The target is DUF2564 domain-containing protein, and the binder is an antibody Fv, with each chain numbered sequentially from its own first residue.

Target sequence: MTTRYDSSLQSQNSVSQAQNAVEKLHNAVSSALSHPTGQMIEQAHNRLAHTEQAVRQAGLAENRQAVELAEEMLAEEKSRLASLTSEEGKSNS

Starting antibody, heavy and light variable domains: VH: QVQLVQSGAEVKKPGASVKVSCKASGYTFTNYPITWVRQAPGQGLEWMGWIFPRLGKANYAQRLQGRVTMTTDTSTSTAYMELRSLRSDDTAVYYCARLVVTKGDFFDVYLDPWGQGTLVTVSS VL: DIQMTQSPSSLSASVGDRVTITCRASQSVGRYLNWYQQKPGKAPKLLISAASRLQSGVPSRFSGSGSGTDFTLTISSLQPDDFATYYCQQSYSSPLTFGQGTKLEIK

Computed backbone of the complex, before any changes:
């Protein structure tokens, strides 16, 4: 029924989905930083995995400015989440 | 030689406040939440809450909400716990402990090390 | 809140005995279960994290097992230094909760 708009709508939807996923990831990371329990940490990492997939999918879209923003926001959330775990001394071995 | 060193014992009257300090050394203070746990004489361990120094954000046990404030001073690597409106049943040893999260094959969340404890006695 | 129930509350045992302490959670905590040892007048000391991960410097006679709701701390051959109170603690959800403790006395 709407197939003649599908590729343009899919490109717009893909970027919108990545932006929404980053927003949900931000909320999950904020929750884990506030409540660093096993439950919250696992939920944030599951969100991260889903968001990485969504941003990778959006990376094929023509709107590079919106994709680059989502990539930057994803990288920031990864850094925020990583700050919770004690991995800094391990690689220094 | 990660260690937490707490302030000395306190004797307080009901209605007063107490502020216990916990100085951290041997690790990056801002990377780990500081957790507060208390133990009434002859009793078990009660989680009071924690504060993540990087965020300055604290979360408290529901029973203590409104009476407890947790803060940090990152320039001195020191955490503080203040308990207000003291009652006789607040008599306890108060511990700080570092919350550690590690990642390997699976996540691990635990308390290590603990401070030596601070006895707070609330009596008339 | 997740309630943690230890059994027994206290026990007496002889040097060389195998000692088993159990911990039951009121709902699943996955593997997010820690064991602490506390001697009189001292702060708790972490023995085991993630149900079974023995901490550095802890004697190998200590072991932990379980997942979900049922957990066990075992001391395979009791030594005089093991006289203490043992606490389990879940780290799956807030508030972090401890078992009521098991006081181990050596005969």
């Amino acid at each position: 029924m709407t197939t003649r708009y599908d590729s343009s709508l899919q490109s717009q939807n893909s970027v919108s989905q990545a932006q929404n996923a980053v927003e949900k990831l931000h909320n999950a990371v904020s929750s884990a930083l506030s409540h660093p329990t096993g439950q919250m940490i696992e939920q944030a990492h599951n969100r991260l995995a889903h968001t990485e997939q969504a941003v990778r999918q959006a990376g094929l879209a023509e709107n590079r400015q919106a994709v680059e923003l989502a990539e930057e926001m994803l990288a920031e959330e990864k850094s925020r989440l990583a700050s919770l775990t004690s991995e800094e001394g391990k690689s220094n071995s | 030689q990660v260690q937490l060193v707490q302030s000395g014992a306190e004797v307080k009257k009901p209605g007063a406040s107490v502020k216990v300090s916990c100085k951290a050394s041997g690790y990056t203070f801002t990377n780990y939440p500081i957790t507060w746990v208390r133990q009434a004489p002859g009793q078990g361990l009660e989680w009071m809450g924690w504060i993540f120094p990087r965020l300055g954000k604290a979360n408290y046990a529901q029973r203590l909400q409104g009476r407890v404030t947790m803060t940090t001073d990152t320039s001195t690597s020191t955490a503080y716990m203040e308990l207000r409106s003291l009652r006789s049943d607040d008599t306890a040893v108060y511990y700080c402990a570092r919350l550690v999260v590690t990642k390997g094959d699976f996540f691990d969340v635990y308390l290590d090390p603990w401070g030596q404890g601070t006895l707070v006695t609330v009596s008339s | 809140d997740i309630q943690m129930t230890q059994s027994p509350s206290s026990l007496s045992a002889s040097v060389g005995d195998r000692v088993t302490i159990t911990c039951r959670a009121s709902q699943s905590v996955g593997r997010y279960l820690n064991w602490y040892q506390q001697k009189p007048g001292k702060a708790p000391k972490l023995l085991i994290s993630a149900a079974s991960r023995l901490q550095s410097g802890v004697p190998s006679r200590f072991s932990g097992s379980g997942s979900g709701t049922d957990f066990t701390l075992t001391i395979s051959s009791l030594q005089p230094d093991d006289f203490a109170t043992y606490y389990c603690q879940q780290s799956y959800s807030s508030p972090l909760t401890f078992g009521q403790g098991t006081k181990l006395e050596i005969k």

Structures and outcomes alike are computed, not measured: each effect reported here rests on how a structure prediction model scored the modelled interface.

The first variant carried heavy V109M, in CDR-H3. After this edit, the predicted affinity for the target was lower. In the starting antibody, heavy Val109 made only light contact with the target's Pro36, Thr37, Gly38 and Ile41. Methionine settled more firmly against Pro36, Thr37 and Ile41, so the contacts alone do not explain the decline. One possibility is that the larger side chain fit less comfortably in a place where valine had been small enough. The starting antibody remained the current lead.

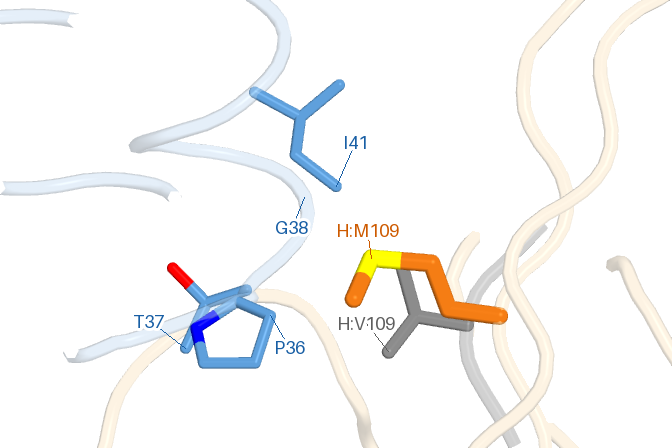
Close-up of heavy V109M, with the old side chain in gray, the new one in orange and the target's Pro36, Thr37, Gly38 and Ile41 in blue. These views use one predicted model apiece and draw its polar contacts as dashes; the description keeps to bonds found in a majority of the models.

Next came heavy K57T, in CDR-H2. Its predicted binding outlook was strongly negative, a large drop from the current lead. Heavy Lys57 had hydrogen-bonded to the target's Ser34, near the end of a helix. With threonine there, the model no longer placed the antibody reliably, so no replacement contact can be described. Threonine keeps a hydroxyl group but is much shorter and carries no charge, and the loss of lysine's reach probably contributed. The lead was unchanged.

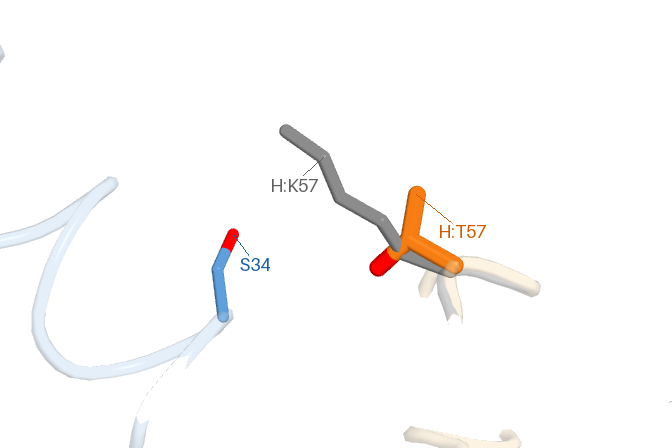
Close-up of heavy K57T, the variant laid onto the earlier design's pose, with the target's Ser34.

Heavy L55I + light Y32Q paired an edit in CDR-H2 with one in CDR-L1. The binding of this variant was predicted to be on par with that of the current lead. Heavy Ile55 kept leucine's contact with the target's Leu33, as might be expected of two greasy side chains of similar size. Light Tyr32 had rested against the target's Gly38 and Glu42 and hydrogen-bonded to Glu42; glutamine held on to Gly38 only. Nearby, light Tyr92 lost its packing on Gly38 and a backbone hydrogen bond to it. The prediction seems to tolerate these losses, though with two edits together, one could be masking the other. Neither was carried forward.

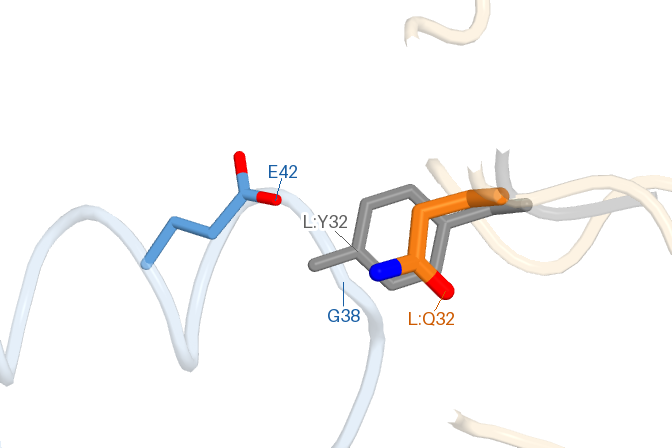
Close-up of light Y32Q, with the target's Gly38 and Glu42.

The next pair was heavy V100Y + light Y92H, in CDR-H3 and CDR-L3. Carrying both, the antibody was predicted to be a much weaker binder than the current lead. Heavy Val100 had only brushed the target's Ser86. Light Tyr92 had done far more: its backbone hydrogen-bonded to Thr37, Gly38 and Gln39, while its ring lay against Gly38 and Gln39. The model gave no dependable placement for the variant, so the fate of those contacts is unknown. Nor can this variant show which edit did the damage, or whether it took both. The starting antibody was kept.

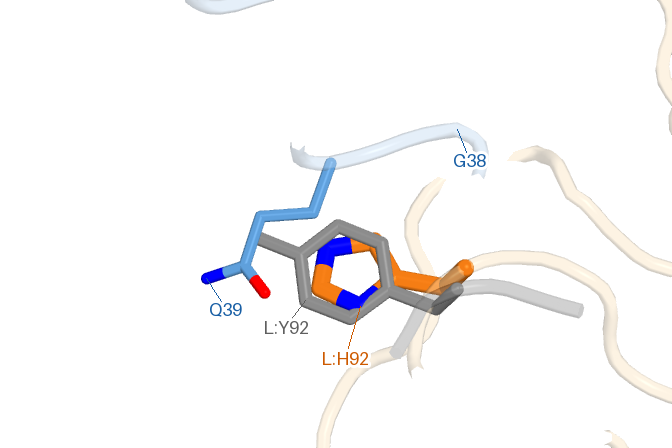
Close-up of light Y92H, with the target's Gly38 and Gln39.

Heavy Y32S, in CDR-H1, was then tried alone. Against the current lead, it was predicted to be equivalent. That is notable, because heavy Tyr32 had hydrogen-bonded to the target's Ser86 and Glu88 and packed against Ser86, whereas serine made no lasting contact. In the variant, heavy Arg98 formed a salt bridge with Glu88. This new pairing of opposite charges may have made up for the lost tyrosine contacts. The edit was not adopted.

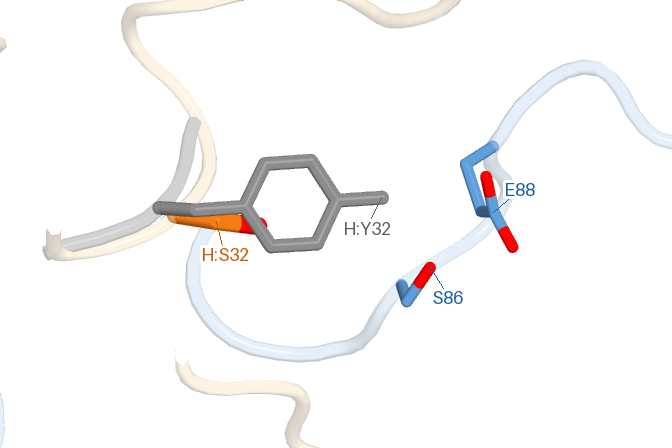
Close-up of heavy Y32S, with the target's Ser86 and Glu88.

Heavy V100Y then appeared by itself. After this edit, the predicted affinity for the target was lower. Tyr100 gained a side-chain hydrogen bond to the backbone of the target's Ser86, where valine had made only slight contact. But the antibody's modelled position shifted, and the neighboring heavy Val101 lost its backbone-to-backbone hydrogen bond with the same Ser86. A bulky tyrosine probably disturbed this part of the loop, offsetting the bond it gained. The edit is thus unfavorable in the model even without light Y92H, though that does not settle how much each contributed to the earlier pair. The lead stood.

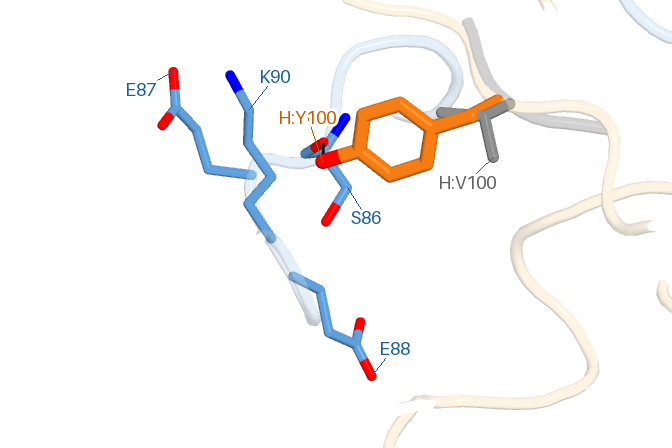
Close-up of heavy V100Y, with the target's Ser86, Glu87, Glu88 and Lys90.

Heavy F107W exchanged one aromatic residue for another in CDR-H3. Its predicted binding outlook was positive, a plain improvement on the current lead. Heavy Phe107 had sat against the target's Ile41 and His45, two neighbors along a helix, and tryptophan contacted the same pair. No new partner accounts for the gain. The likeliest reason is tryptophan's larger aromatic surface, which can cover more of the same patch. The antibody with heavy F107W became the current lead, and the edit was carried into everything that followed.

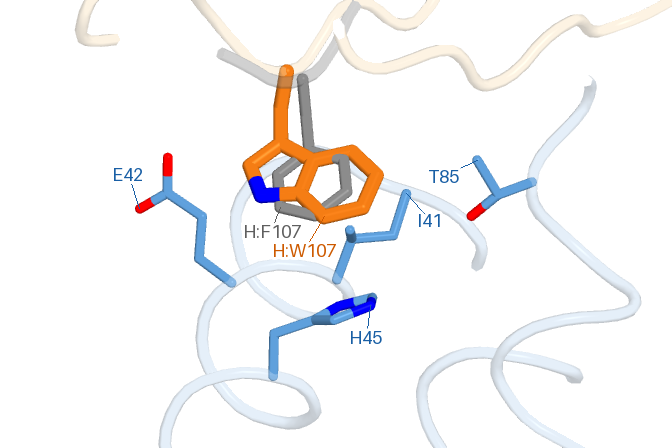
Close-up of heavy F107W, with the target's Ile41, Glu42, His45 and Thr85.

Heavy P33I + heavy T102R joined an edit in CDR-H1 to one in CDR-H3. This variant's binding was predicted to be stronger than that of the current lead. Heavy Pro33 had lain at the edge of the target's Pro36, and isoleucine packed against it properly. Heavy Thr102 had made slight contact with Thr85, Ser86 and Glu88; arginine touched only Thr85, and lightly. Two heavy-chain contacts disappeared as well, Phe52 with Leu84 and Leu55 with Leu33. The added greasy contact from Ile33 is the more visible gain, but the two edits were never separated and the credit stays shared. Both joined heavy F107W in the new lead.

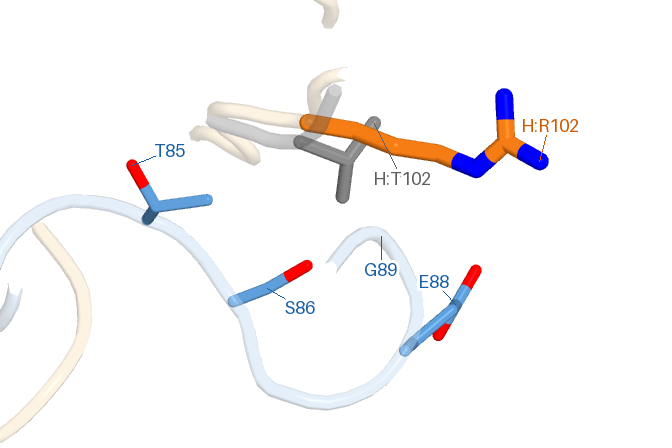
Close-up of heavy T102R, with the target's Thr85, Ser86, Glu88 and Gly89.

Heavy Y110N was made near the end of CDR-H3. Carrying it, the antibody was predicted to be no different a binder from the current lead. Neither the tyrosine nor the asparagine held a steady contact with the target, which fits the flat result. The surroundings did rearrange: heavy Leu55 reached Ser34, heavy Val101 reached Pro36 and heavy Trp107 reached Thr85, while heavy Trp50 lost its hydrogen bond to the backbone of Ser34 and Val101 lost Ile41. These changes seem to have roughly cancelled out. The lead kept its tyrosine.

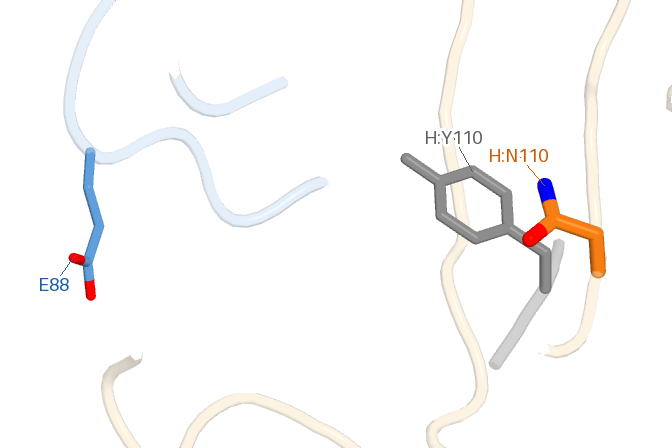
Close-up of heavy Y110N, with the target's Glu88.

Heavy R54K + light S93D touched CDR-H2 and CDR-L3. Against the current lead, the pair was predicted to be equivalent. In the lead, heavy Arg54 hydrogen-bonded to the target's Ser83; lysine kept the positive charge but only packed against that serine. At light position 93, serine and aspartate alike made no more than slight contact with Thr37 and Gln39. Heavy Leu55 regained Leu33, while heavy Asn59 lost its hydrogen bond to His35 and light Tyr92 lost its packing on Gly38. The similar character of arginine and lysine may explain part of the tolerance, but the pair cannot show that either edit is neutral alone. Neither was kept.

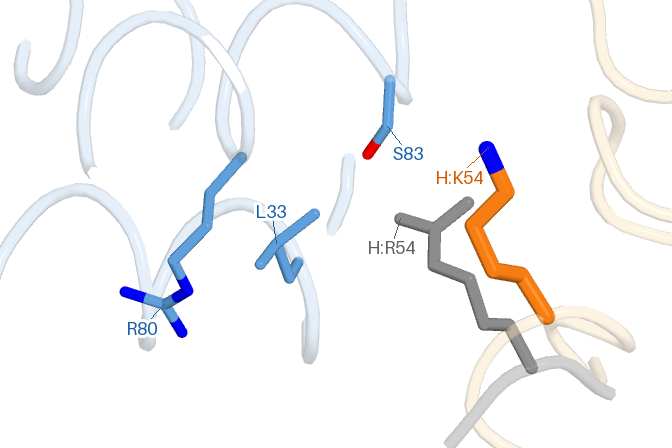
Close-up of heavy R54K, with the target's Leu33, Arg80 and Ser83.

Heavy V109P + light Y92W combined edits in CDR-H3 and CDR-L3. After them, the predicted affinity for the target was lower. Light Trp92 kept all of tyrosine's contacts, including the backbone hydrogen bonds to Thr37, Gly38 and Gln39, and added Glu42. Heavy Pro109 packed against Thr37 and Ile41, where valine had made only slight contact. Even so, the antibody shifted on the target, and heavy Trp50 lost its hydrogen bond to the backbone of Ser34 while heavy Leu99 lost Pro36. Proline's rigidity may have altered the loop, but the tryptophan was present too, so the blame cannot be assigned. The lead was unchanged.

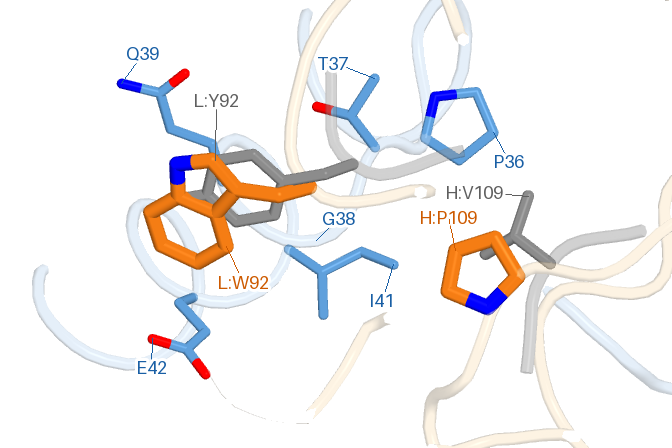
Close-up of light Y92W and heavy V109P, with the target's Pro36, Thr37, Gly38, Gln39, Ile41 and Glu42.

Light Y92L tested the same CDR-L3 position alone. Its predicted binding outlook was neutral relative to the current lead. Leucine gave up the packing on Gly38 but still lay against Gln39, and the backbone hydrogen bonds to Thr37, Gly38 and Gln39 all survived. Because those bonds come from the backbone, they can outlast a change of side chain, which may be why the aromatic ring was dispensable here. Tyrosine stayed in the lead.

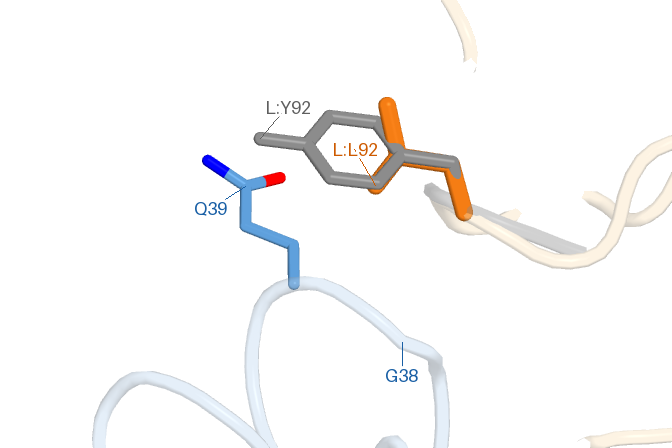
Close-up of light Y92L, with the target's Gly38 and Gln39.

Light Y92D put a small, negatively charged residue at that position. The variant's binding was predicted to be on par with that of the current lead. Aspartate lost the side-chain packing on Gly38 and Gln39 and the backbone bond to Gly38, but kept the backbone bonds to Thr37 and Gln39. Next to it in sequence but one, light Ser94 now hydrogen-bonded to the target's His35 and packed against it, while heavy Asn59 let go of the same histidine. The surviving backbone bonds and the new serine contact may together have balanced the loss. The edit was not carried forward.

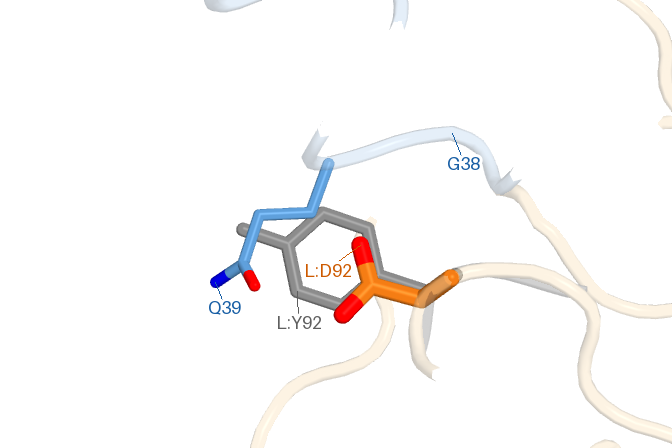
Close-up of light Y92D, with the target's Gly38 and Gln39.

Heavy V101L enlarged a greasy side chain in CDR-H3. Carrying it, the antibody was predicted to be a weaker binder than the current lead. Leucine preserved everything valine had done: packing on Ile41 and Leu84, and the backbone-to-backbone hydrogen bond with Ser86. Heavy Phe52 and Leu55 even regained Leu84 and Leu33, though heavy Asn59 lost its bond to His35 and light Tyr92 its packing on Gly38. The contacts do not clearly explain the result; the extra bulk may simply fit less well. Valine was retained.

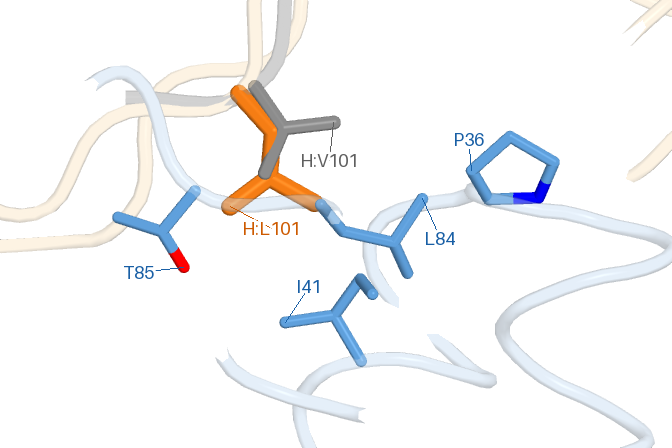
Close-up of heavy V101L, with the target's Pro36, Ile41, Leu84 and Thr85.

Heavy L99P changed another greasy CDR-H3 residue. Against the current lead, it was predicted to be far weaker. Heavy Leu99 had packed against the target's Pro36. With proline in its place, the model offered no trustworthy arrangement of the complex, so the new contacts cannot be read. Proline is both smaller and more rigid than leucine, and either property could have hurt. The lead kept its leucine.

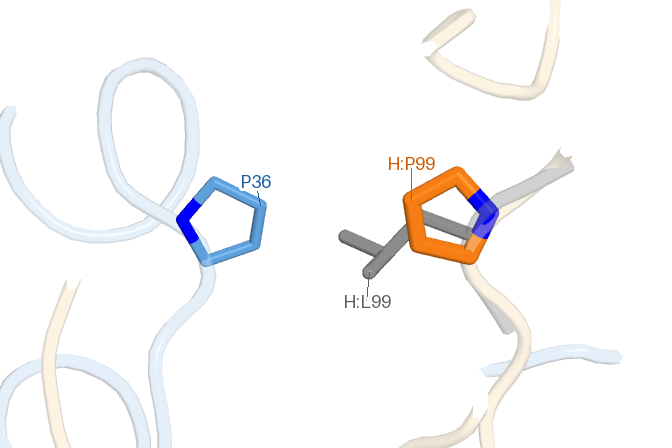
Close-up of heavy L99P, the variant laid onto the earlier design's pose, with the target's Pro36.

Light S94E returned to the edge of CDR-L3. After this edit, the predicted affinity for the target was higher. Light Ser94 had made only slight contact with His35 and Thr37, whereas glutamate hydrogen-bonded to His35 and packed against it. Heavy Asn59 lost its own hydrogen bond to that histidine, so part of the gain was an exchange. Glutamate's longer, charged side chain is probably better suited than serine to engaging a polar histidine. Light S94E joined heavy F107W, P33I and T102R in the current lead.

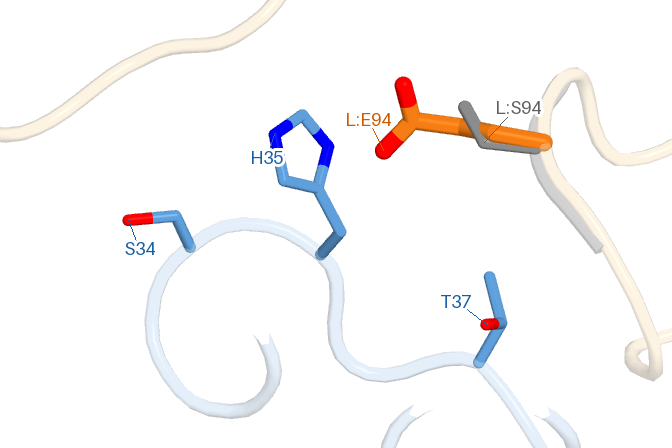
Close-up of light S94E, with the target's Ser34, His35 and Thr37.

Heavy R102Y revisited a CDR-H3 position changed earlier. Its predicted binding outlook was neutral. Arginine had made slight contact with Thr85 and Ser86, while tyrosine packed against Glu88 and Gly89. The extra contact brought no predicted advantage, and losing the positive charge brought no predicted penalty. Arginine's charge is therefore probably not essential here, at least in this background. Arginine remained.

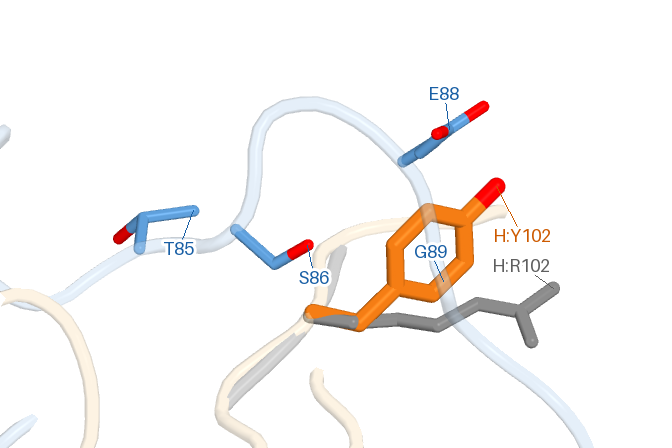
Close-up of heavy R102Y, with the target's Thr85, Ser86, Glu88 and Gly89.

Light Y32N, in CDR-L1, was tried on the same lead. The variant's binding was predicted to be weaker. Light Tyr32 had packed against Gly38 and Glu42 and hydrogen-bonded to Glu42; asparagine made only slight contact with Gly38 and Gln39. Heavy Val101 also lost its packing on Leu84 and a backbone hydrogen bond to Ser86, though heavy Phe52 gained Leu84. Asparagine is probably too short to replace tyrosine. The longer glutamine, tried earlier beside heavy L55I, had kept its packing on Gly38 and held level. Tyrosine stayed.

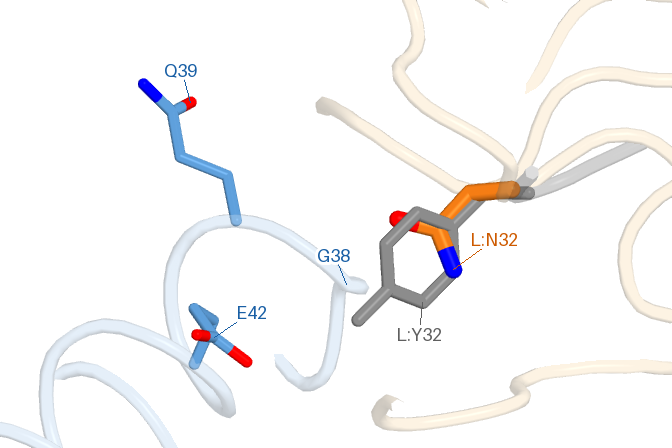
Close-up of light Y32N, with the target's Gly38, Gln39 and Glu42.

The best design overall therefore carries heavy P33I + heavy T102R + heavy F107W + light S94E, and it is predicted to bind far better than the starting antibody.

Final antibody, heavy and light variable domains: VH: QVQLVQSGAEVKKPGASVKVSCKASGYTFTNYIITWVRQAPGQGLEWMGWIFPRLGKANYAQRLQGRVTMTTDTSTSTAYMELRSLRSDDTAVYYCARLVVRKGDFWDVYLDPWGQGTLVTVSS VL: DIQMTQSPSSLSASVGDRVTITCRASQSVGRYLNWYQQKPGKAPKLLISAASRLQSGVPSRFSGSGSGTDFTLTISSLQPDDFATYYCQQSYSEPLTFGQGTKLEIK

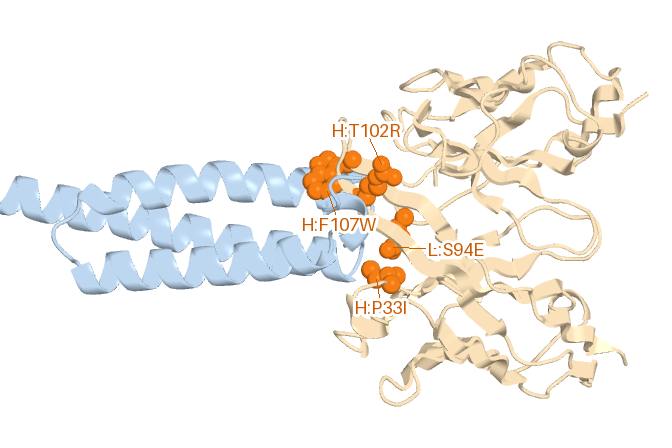
The whole final complex, with the target in pale blue, the binder in pale orange and the side chains that differ from the start shown as orange spheres.

What this target seems to want is an antibody that closes around the turn from Leu33 to Gln39, lies along the helix face bearing Ile41, Glu42 and His45, and reaches the second stretch from Leu84 to Glu88. Against Ile41 and His45, the predictions favor a broad aromatic residue at heavy 107, with tryptophan ahead of phenylalanine. Around Pro36 they favor greasy side chains: leucine at heavy 99, where proline was strongly disfavored, and perhaps isoleucine at heavy 33, whose benefit was never separated from that of heavy T102R. At His35, a glutamate at light 94 is favored over serine.

Lysine at heavy 57, beside Ser34, is worth keeping, since threonine was predicted to be far worse. Heavy 100 and 101 favor valine: tyrosine at the first and leucine at the second both lowered the prediction, even where contacts were gained or kept. Valine also looks the safest choice at heavy 109, though proline was tested there only alongside another edit. At light 32, the predictions favor tyrosine over asparagine, with glutamine a possible substitute.

Other positions are more forgiving. Light 92 accepted leucine or aspartate, probably because much of its role belongs to the backbone, and heavy 32 accepted serine in the starting antibody. Heavy 102 did equally well with arginine or tyrosine once the other gains were in place. Heavy Trp50, Phe52 and Asn59 also line the modelled interface, but they were never varied, so their importance remains an assumption. The predictions advise against adding bulk to the tightly placed CDR-H3 valines, shortening side chains that reach the target, and assuming that more contacts mean stronger binding.